Substitutions in a minibinder against a VapC9 PIN-like protein

The target is the VapC9 PIN-like domain-containing protein from Nanoarchaeota.

Target sequence: MQYKILIDSNVFFIPFYYNYDIIEELKLFLNRKDINYVGLYTLRKNIIEIEDKLKSTRSEKSKKLYKLVLDYINKNNINIIETNKNNEKTDRLIVNISLSGDFIVCTQDKNLRYILRKLKVPVIFYSNKELHIIYGN

Starting binder sequence: MKYTEEQIRRTSKGGAKVYLEIAKNNEELFIELMPFLQEGIKKEDVKKLYKKLKEKNPKTEDEVYEEIKKFIEELNQ

Here is the predicted structure of the unmutated complex.
Amino acid sequence: MQYKILIDSNVFFIPFYYNYDIIEELKLFLNRKDINYVGLYTLRKNIIEIEDKLKSTRSEKSKKLYKLVLDYINKNNINIIETNKNNEKTDRLIVNISLSGDFIVCTQDKNLRYILRKLKVPVIFYSNKELHIIYGN
Amino acid sequence: MKYTEEQIRRTSKGGAKVYLEIAKNNEELFIELMPFLQEGIKKEDVKKLYKKLKEKNPKTEDEVYEEIKKFIEELNQ
Repeated sequence: MQYKILIDSNVFFIPFYYNYDIIEELKLFLNRKDINYVGLYTLRKNIIEIEDKLKSTRSEKSKKLYKLVLDYINKNNINIIETNKNNEKTDRLIVNISLSGDFIVCTQDKNLRYILRKLKVPVIFYSNKELHIIYGN
Repeated sequence: MKYTEEQIRRTSKGGAKVYLEIAKNNEELFIELMPFLQEGIKKEDVKKLYKKLKEKNPKTEDEVYEEIKKFIEELNQ
């Protein structure tokens, strides 16, 4: 089975919050678990939301952080899934897209993890300095 | 509240899979999951949708999709 790994925006902040190269560790984790995947993906809407926050923030600390996150995404050659510019919430888009094919979702959001588990979508998350995977019931 | 055409299509696709593969015989789970797929949908309306799906007993994902789509479009009226 060939998965697409769909990465929620909150995951890209992990290197800067926890000094943990999450994308490198994710690739090692997937290989160690013998999980076949075709690539790492994120939504255009995730990128746009970070870009909008960068443009609107008055905090120099936050501005530097958002720039670092965007550079990190670009450096790691994350594939971008195009999304409409409507007002749909990003977590809803992640759920709907993950149901459209063979996806594993990587997210730090506990509510999203709960819903994805009920929908039988595998979820990877960072906790206690390491990565974990929960398969749906 | 009015839903866009794109919202209706996405929710109907996700809802059809939820109904057939996850919650066909579990109304409470269907009621729990559908509001996450369609922002703002009332639990009362999800209960009505579930009853209509059980009554009509559509067999394919496409059939369930069309039933859900029709139902949500009526909510827009």

Every structure here is a computed model, and every statement about binding is a prediction drawn from such models rather than a measurement.

1. What happens when the binder's Glu6 goes to Gln, Arg10 to Ala and Ile22 to Pro? The mutant is a poorer predicted binder than its parent, the starting design, and cannot be placed reliably on the target. In the parent's first helix, Arg10 forms a salt bridge with target Glu88, Ile22 rests against target Leu119, and Glu6 grazes target Asn84. Alanine removes a charge and proline tends to break helices, so either could contribute.

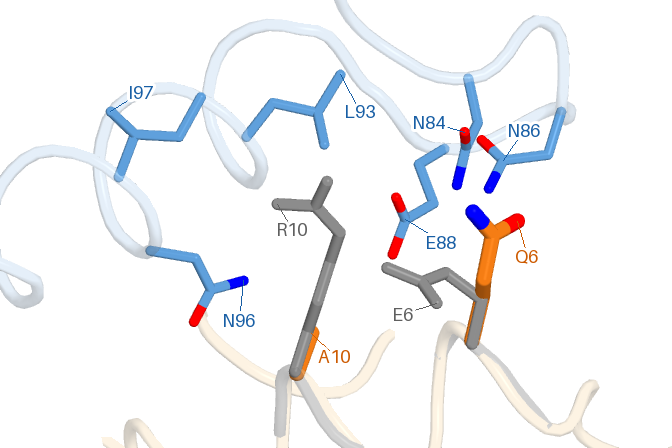
Arg10 to Ala and Glu6 to Gln are overlaid on the parent's pose near target Asn84 and Glu88, with old side chains gray, new ones orange and target residues blue. These views use one predicted model apiece and draw its polar contacts as dashes; the text follows the consensus of the predictions, so the two can differ.

2. How does the binder fare with Gln7 to His, Arg10 to His and Leu29 to Phe? It becomes a poorer predicted binder, with no dependable placement. In the parent, Gln7 brushes target Glu88, Arg10 pairs with that same glutamate, and Leu29 in the second helix lies against target Lys118. Histidine is shorter than arginine and mostly uncharged, so it probably cannot maintain the salt bridge, though the other substitutions may also matter.

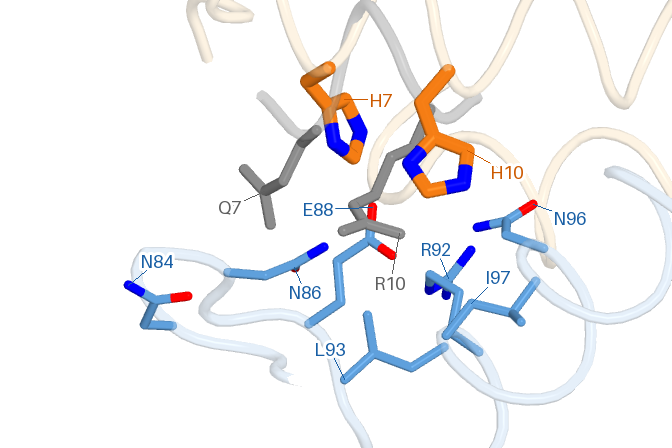
Arg10 to His and Gln7 to His appear near target Glu88, Arg92 and Asn96.

3. What follows from Arg10 to Asn, Leu37 to Asp and Glu39 to Lys? The result is a poorer predicted binder whose position on the target is uncertain. Asparagine lacks the charge that Arg10 offers target Glu88. Aspartate puts a charge where Leu37 lightly meets target Val95, Asn96 and Leu99. Lysine reverses the charge of a loop residue beside target Lys89 and Arg92, both positive. Any of these could be costly.

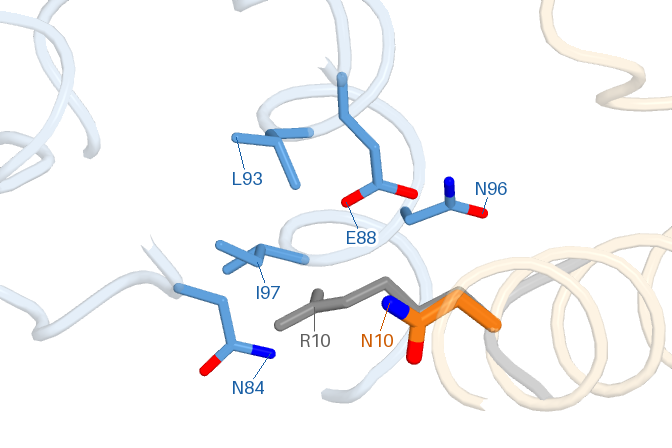
Arg10 to Asn is overlaid on the parent's pose near target Glu88, Leu93 and Asn96.

4. What does Lys17 to Ile do on its own? It makes a poorer predicted binder. The parent's Lys17, in the first helix, donates a hydrogen bond to the backbone of target Leu99, whereas the mutant has no reliable binding arrangement. A short, branched, nonpolar side chain may be a bad replacement for a long one with a charged tip.

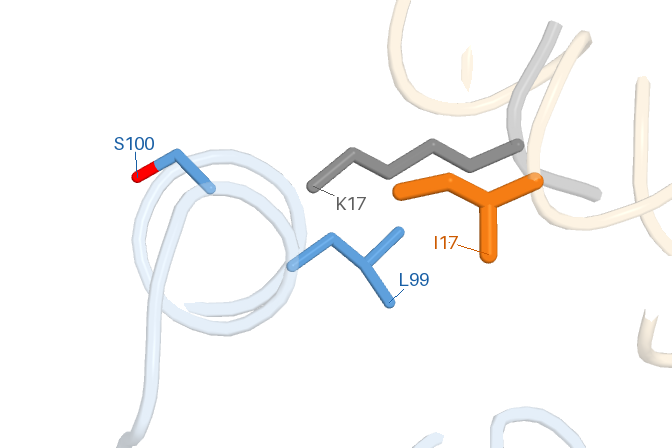
Lys17 to Ile is shown beside target Leu99 and Ser100.

5. How does Leu29 to Trp compare with the parent? This mutant is a poorer predicted binder. Leu29 lies against target Lys118, whose long hydrocarbon stem can support nonpolar packing. With tryptophan, the model finds no convincing way to seat the binder. Both residues are hydrophobic, so the size or shape of the indole ring is the likelier problem.

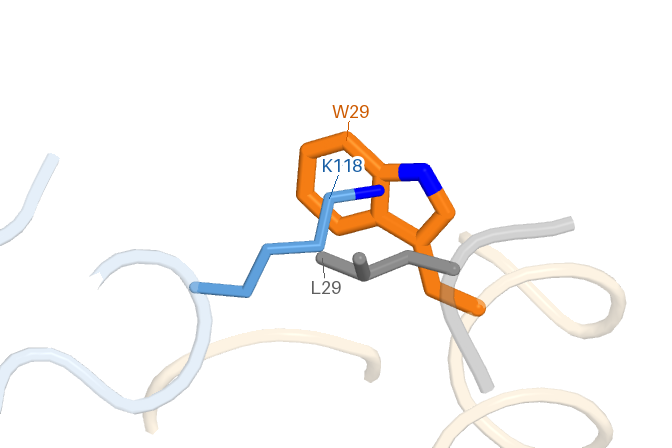
Leu29 to Trp is shown beside target Lys118.

6. What is the effect of Val64 to Ala? Predicted binding is about the same, and the substitution is not carried forward. Position 64 sits in the binder's fourth helix, where neither valine nor alanine makes a lasting contact with the target. Trimming a side chain at this spot appears to matter little.

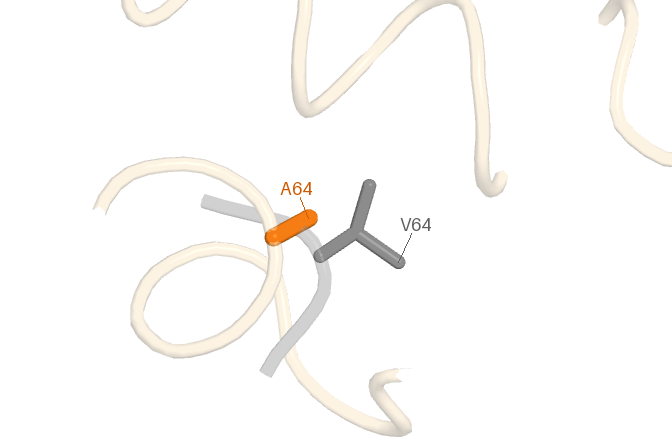
Val64 to Ala is shown with no target residue close enough to draw.

7. What comes of Gln7 to Glu, Gly14 to Ile and Phe36 to Leu? Together they give a poorer predicted binder with an unresolved placement. The parent's Phe36, in the second helix, nestles against target Asp91, Val95 and Ile115, and leucine may cover that patch less well. Glu7 could repel target Glu88, while Ile14 adds bulk where glycine just reaches target Leu99. Their separate effects are unknown.

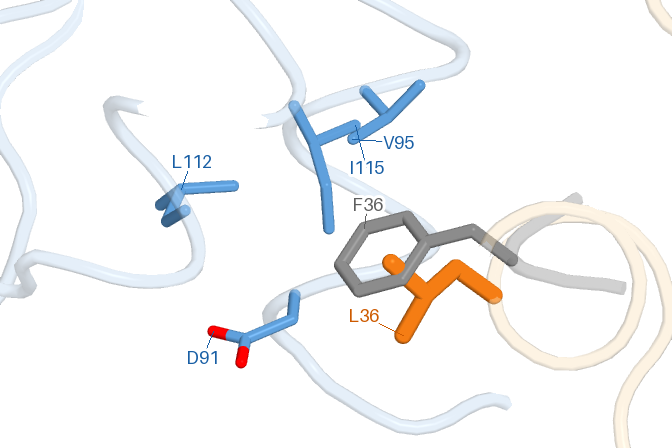
Phe36 to Leu appears among target Asp91, Val95, Leu112 and Ile115.

8. Where do Glu6 to Leu and Glu21 to Met leave the design? They leave it a poorer predicted binder, without a trustworthy pose. Both glutamates belong to the first helix and make only glancing contact, Glu6 with target Asn84 and Glu21 with target Lys120. These peripheral positions may prefer polar side chains, although such faint contacts explain little.

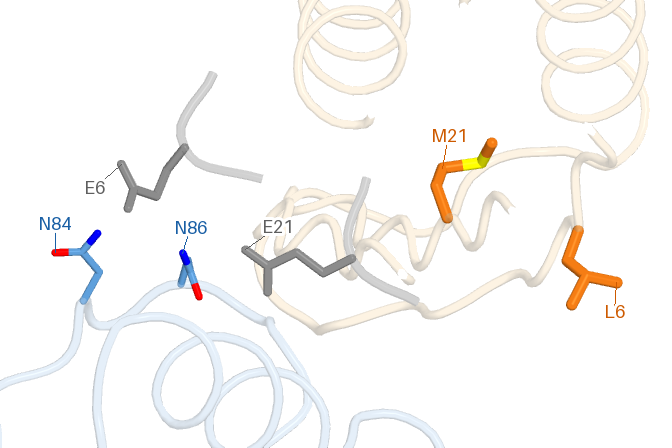
Glu6 to Leu and Glu21 to Met are overlaid on the parent's pose, with target Asn84 and Asn86 drawn.

9. What results from pairing Arg10 to Leu with Leu37 to Asp? A poorer predicted binder results, and its location on the target is unclear. Leu10 cannot form arginine's salt bridge with target Glu88, and Asp37 would bring a charge near the nonpolar target residues Val95 and Leu99. Each looks like a chemical mismatch, but neither is tested alone.

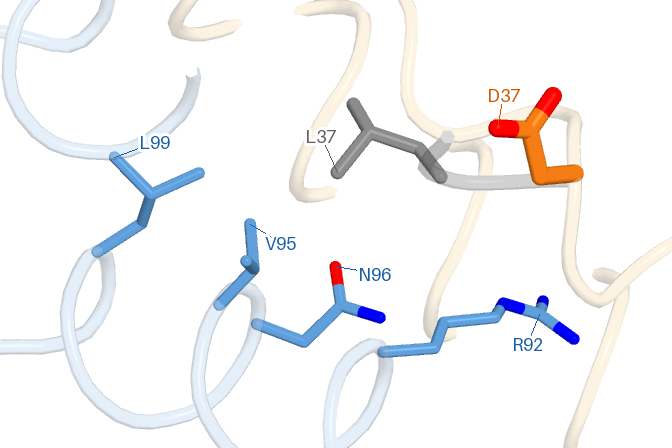
Leu37 to Asp is overlaid on the parent's pose near target Arg92, Val95, Asn96 and Leu99.

10. How does Glu6 to Ile fare by itself? It yields a poorer predicted binder that the model cannot dock with confidence. Glu6 only skims target Asn84, so the contacts do not account for the decline. One possibility is that a nonpolar side chain branching close to the backbone is ill suited to this early part of the helix.

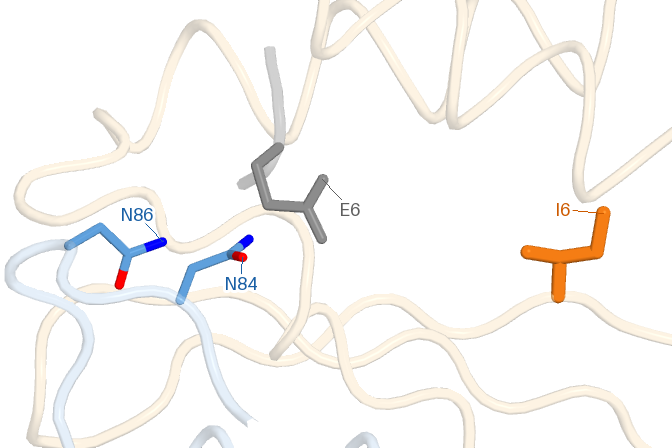
Glu6 to Ile is overlaid on the parent's pose beside target Asn84 and Asn86.

11. What happens with Lys17 to Arg? The mutant is a comparable predicted binder, and the parent is retained. Lysine's hydrogen bond to the backbone of target Leu99 gives way to arginine leaning against that residue, while binder Glu39 gains a hydrogen bond to the backbone of target Lys89. Set beside mutant 4, this suggests that length or positive charge matters more at position 17 than the particular hydrogen bond.

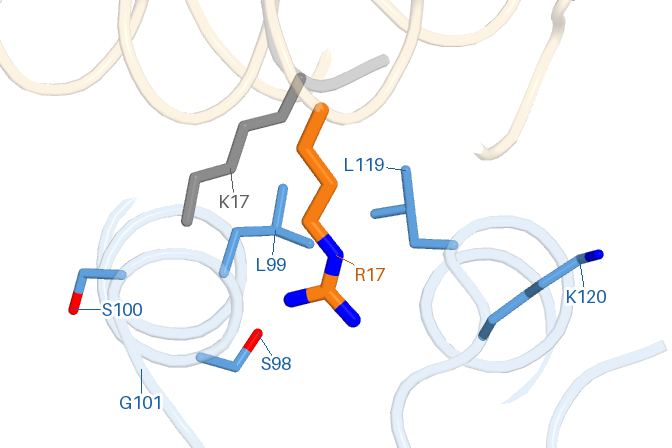
Lys17 to Arg appears near target Leu99, Ser100, Leu119 and Lys120.

12. What do Ile22 to Glu and Glu39 to Gln do together? Predicted binding is essentially unchanged, and neither is kept. Position 22 trades nonpolar contact with target Leu119 for a salt bridge with target Lys120. Where Glu39 only grazes target Lys89 and Arg92, Gln39 hydrogen-bonds to the target backbone at Asn87 and Lys89 and lies against target Glu88 and Arg92. Gains and losses may cancel, so new contacts need not improve a design.

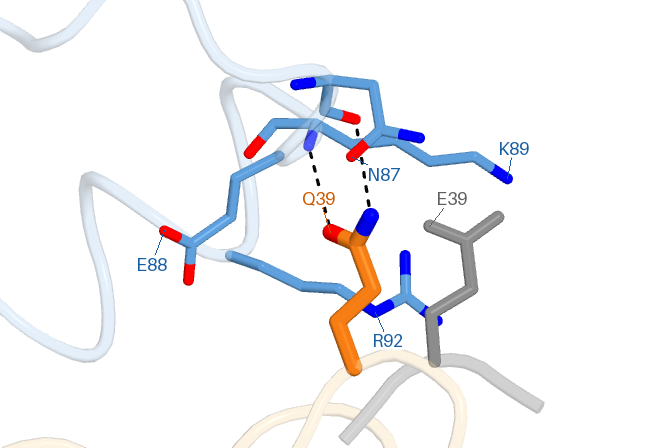
Glu39 to Gln is shown with target Asn87, Glu88, Lys89 and Arg92.

13. How does the design respond to Gln7 to Arg, Lys17 to Met and Ile22 to Leu? It is a poorer predicted binder, with no well-defined complex. Arginine might seem a natural partner for nearby target Glu88, but any benefit is hidden in this combination. Methionine lacks the charged tip with which Lys17 reaches the backbone of target Leu99, echoing mutant 4, and Leu22 changes the shape presented to target Leu119.

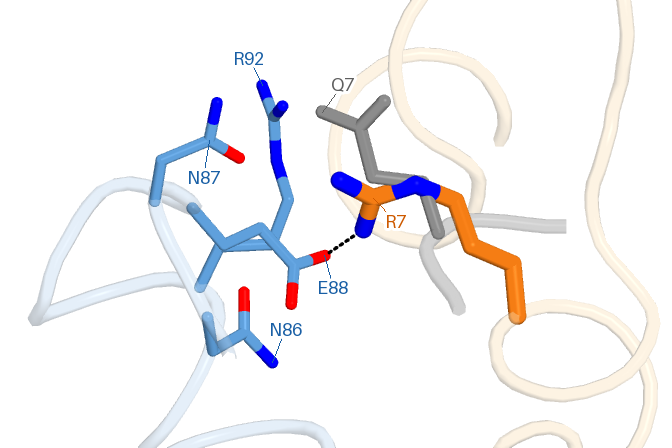
Gln7 to Arg appears near target Asn86, Asn87, Glu88 and Arg92.

14. What is the outcome of Thr11 to Ile, Glu32 to Arg and Glu39 to Val? The combination is a poorer predicted binder of uncertain orientation. The parent's Glu32 hydrogen-bonds to target Tyr114, and an arginine side chain cannot take over as an acceptor. Val39 removes a negative charge near target Lys89 and Arg92. Thr11 has no consistent target contact, though replacing it could affect the binder's own structure.

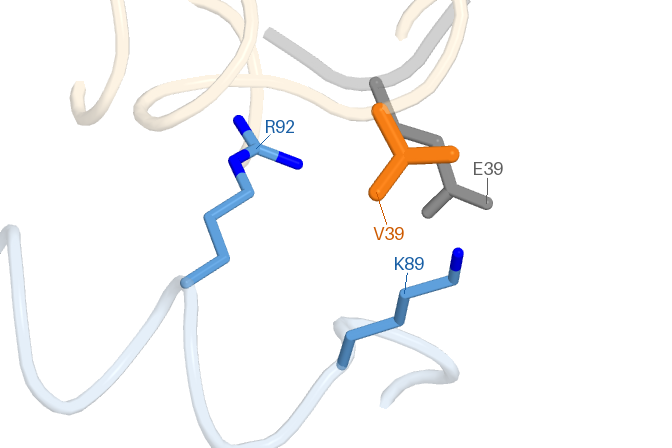
Glu39 to Val is overlaid on the parent's pose beside target Lys89 and Arg92.

15. What follows from Met34 to Phe and Asp62 to Glu? This mutant is a better predicted binder and becomes the parent. Neither position, in the second and fourth helices respectively, makes a persistent target contact before or after. Elsewhere, binder Glu39 gains a hydrogen bond to the backbone of target Lys89, and binder Lys17 loses its bond to the backbone of target Leu99. Similar shifts bring no gain in mutant 11, so the contacts do not explain the result. A change in the binder's internal packing is possible.

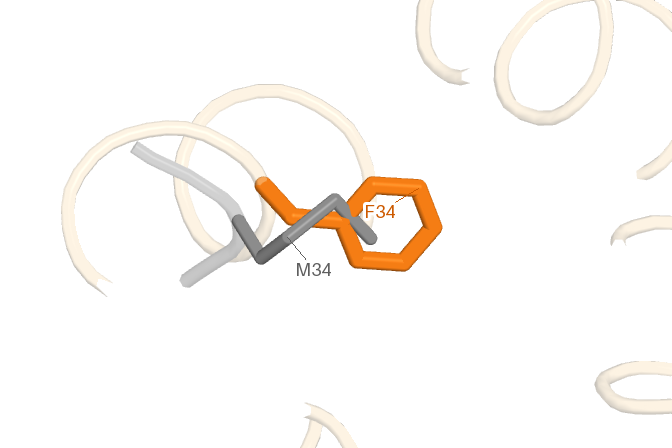
Met34 to Phe is shown with no target residue near enough to draw.

16. How do Phe36 to Gly and Leu37 to Arg affect the design? They make it a far poorer predicted binder, with no credible placement, and are discarded. In the current parent, Phe36 presses against target Ile115, while Leu37 touches target Leu99 and uses its own backbone to hydrogen-bond to target Asn96. Glycine removes the ring and can loosen a helix, and arginine brings charge to a nonpolar contact. The pair probably undermines this part of the interface.

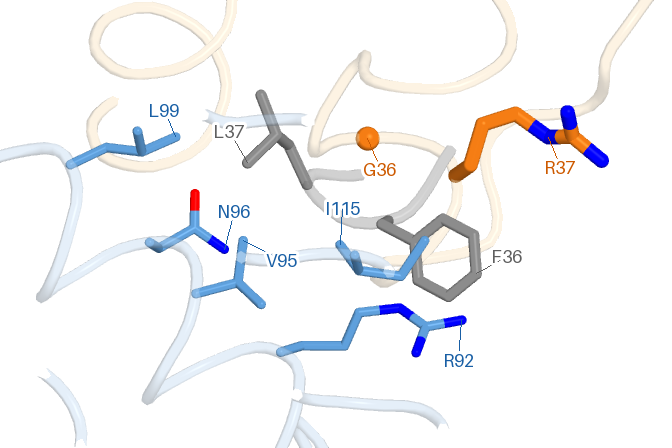
Leu37 to Arg and Phe36 to Gly are overlaid on the parent's pose near target Val95, Asn96, Leu99 and Ile115.

17. What does Gly14 to Asn do on its own? It produces a far better predicted binder, which becomes the parent. Glycine scarcely reaches target Leu99, whereas asparagine rests against it and hydrogen-bonds to both the backbone and the side chain of target Asn96. Binder Val18, Leu29 and Glu32 also gain packing against target Leu119, Lys118 and Tyr114, respectively. A compact amide can donate and accept hydrogen bonds, and here it seems to fill a gap and help seat both helices.

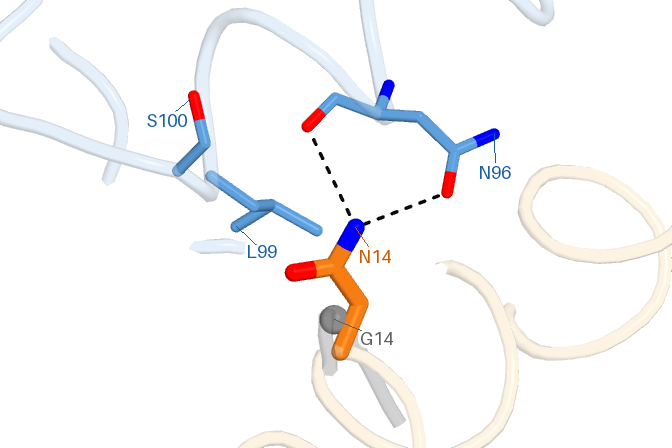
Gly14 to Asn is shown with target Asn96, Leu99 and Ser100.

18. What comes of Glu6 to Gln, Gln38 to Leu and Glu39 to Asp? A better predicted binder emerges, and all three substitutions pass into the new parent. Gln6 keeps the hydrogen bond that Glu6 by now makes with target Asn84, and loop position 38 has no regular target contact in either form. Asp39 preserves the packing against target Glu88, Lys89 and Arg92 and the bond to the Lys89 backbone. It also forms a salt bridge with target Arg92 and avoids Glu39's close approach to the like charge of target Glu88. Binder Phe36 gains contact with target Asp91. The shorter acid is a plausible cause, but it is not tested alone.

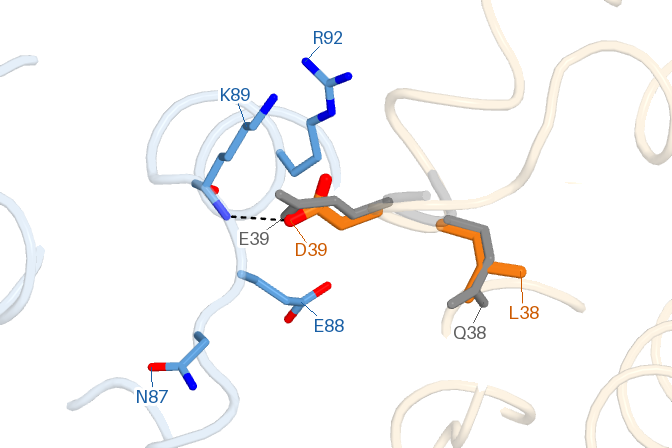
Glu39 to Asp and Gln38 to Leu appear near target Asn87, Glu88, Lys89 and Arg92.

19. How does the binder fare with Pro35 to Leu and Asp39 to Pro? It is a poorer predicted binder, so the parent stands. The backbone of Pro35 hydrogen-bonds to target Arg92, which Leu35 merely brushes. Pro39 still lies against target Arg92 but lacks aspartate's salt bridge and its contacts with target Glu88 and Lys89. Binder Val18 also loses contact with target Leu119, and the backbone of binder Phe36 loses its bond to target Asn96. Binder Lys17 regains its bond to the backbone of target Leu99, apparently too little to compensate.

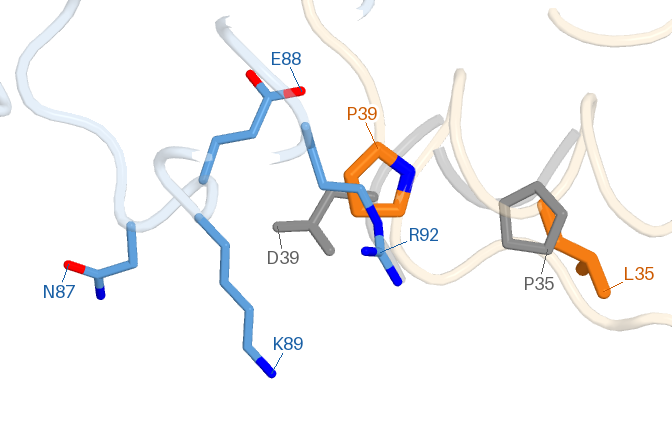
Asp39 to Pro and Pro35 to Leu are shown near target Asn87, Glu88, Lys89 and Arg92.

The best design overall is mutant 18, a far better predicted binder than the starting design, with a confidently modeled interface. It carries Glu6 to Gln, Gly14 to Asn, Met34 to Phe, Gln38 to Leu, Glu39 to Asp and Asp62 to Glu.

Final binder sequence: MKYTEQQIRRTSKNGAKVYLEIAKNNEELFIELFPFLLDGIKKEDVKKLYKKLKEKNPKTEEEVYEEIKKFIEELNQ

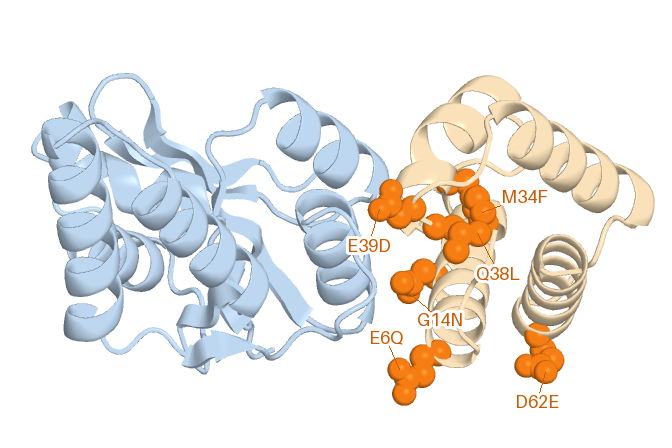
The whole final complex is shown with the target pale blue, the binder pale orange and the side chains that differ from the start as orange spheres.

Against this target, the predictions favor a binder whose first two helices and following loop combine polar contacts with nonpolar packing. The clearest preference is for asparagine at binder position 14, bonding to target Asn96. The favored design also has arginine at 10 opposite target Glu88, a short acid at 39 beside target Lys89 and Arg92, and hydrogen-bonding side chains at 6 and 32 for target Asn84 and Tyr114. Binder Val18, Ile22, Leu29, Leu33 and Phe36 cover the surface formed by target Val95, Ile115, Lys118 and Leu119, while the binder backbone from 35 to 37 bonds to target Arg92 and Asn96. Binder Phe34 and Glu62 are favored as a pair, presumably indirectly.

Single substitutions argue against isoleucine at binder positions 6 and 17 and tryptophan at 29. With less certainty, because the evidence comes from combinations, the predictions also disfavor replacing Arg10, shrinking Phe36, putting a charge at 37, and placing lysine, valine or proline at 39.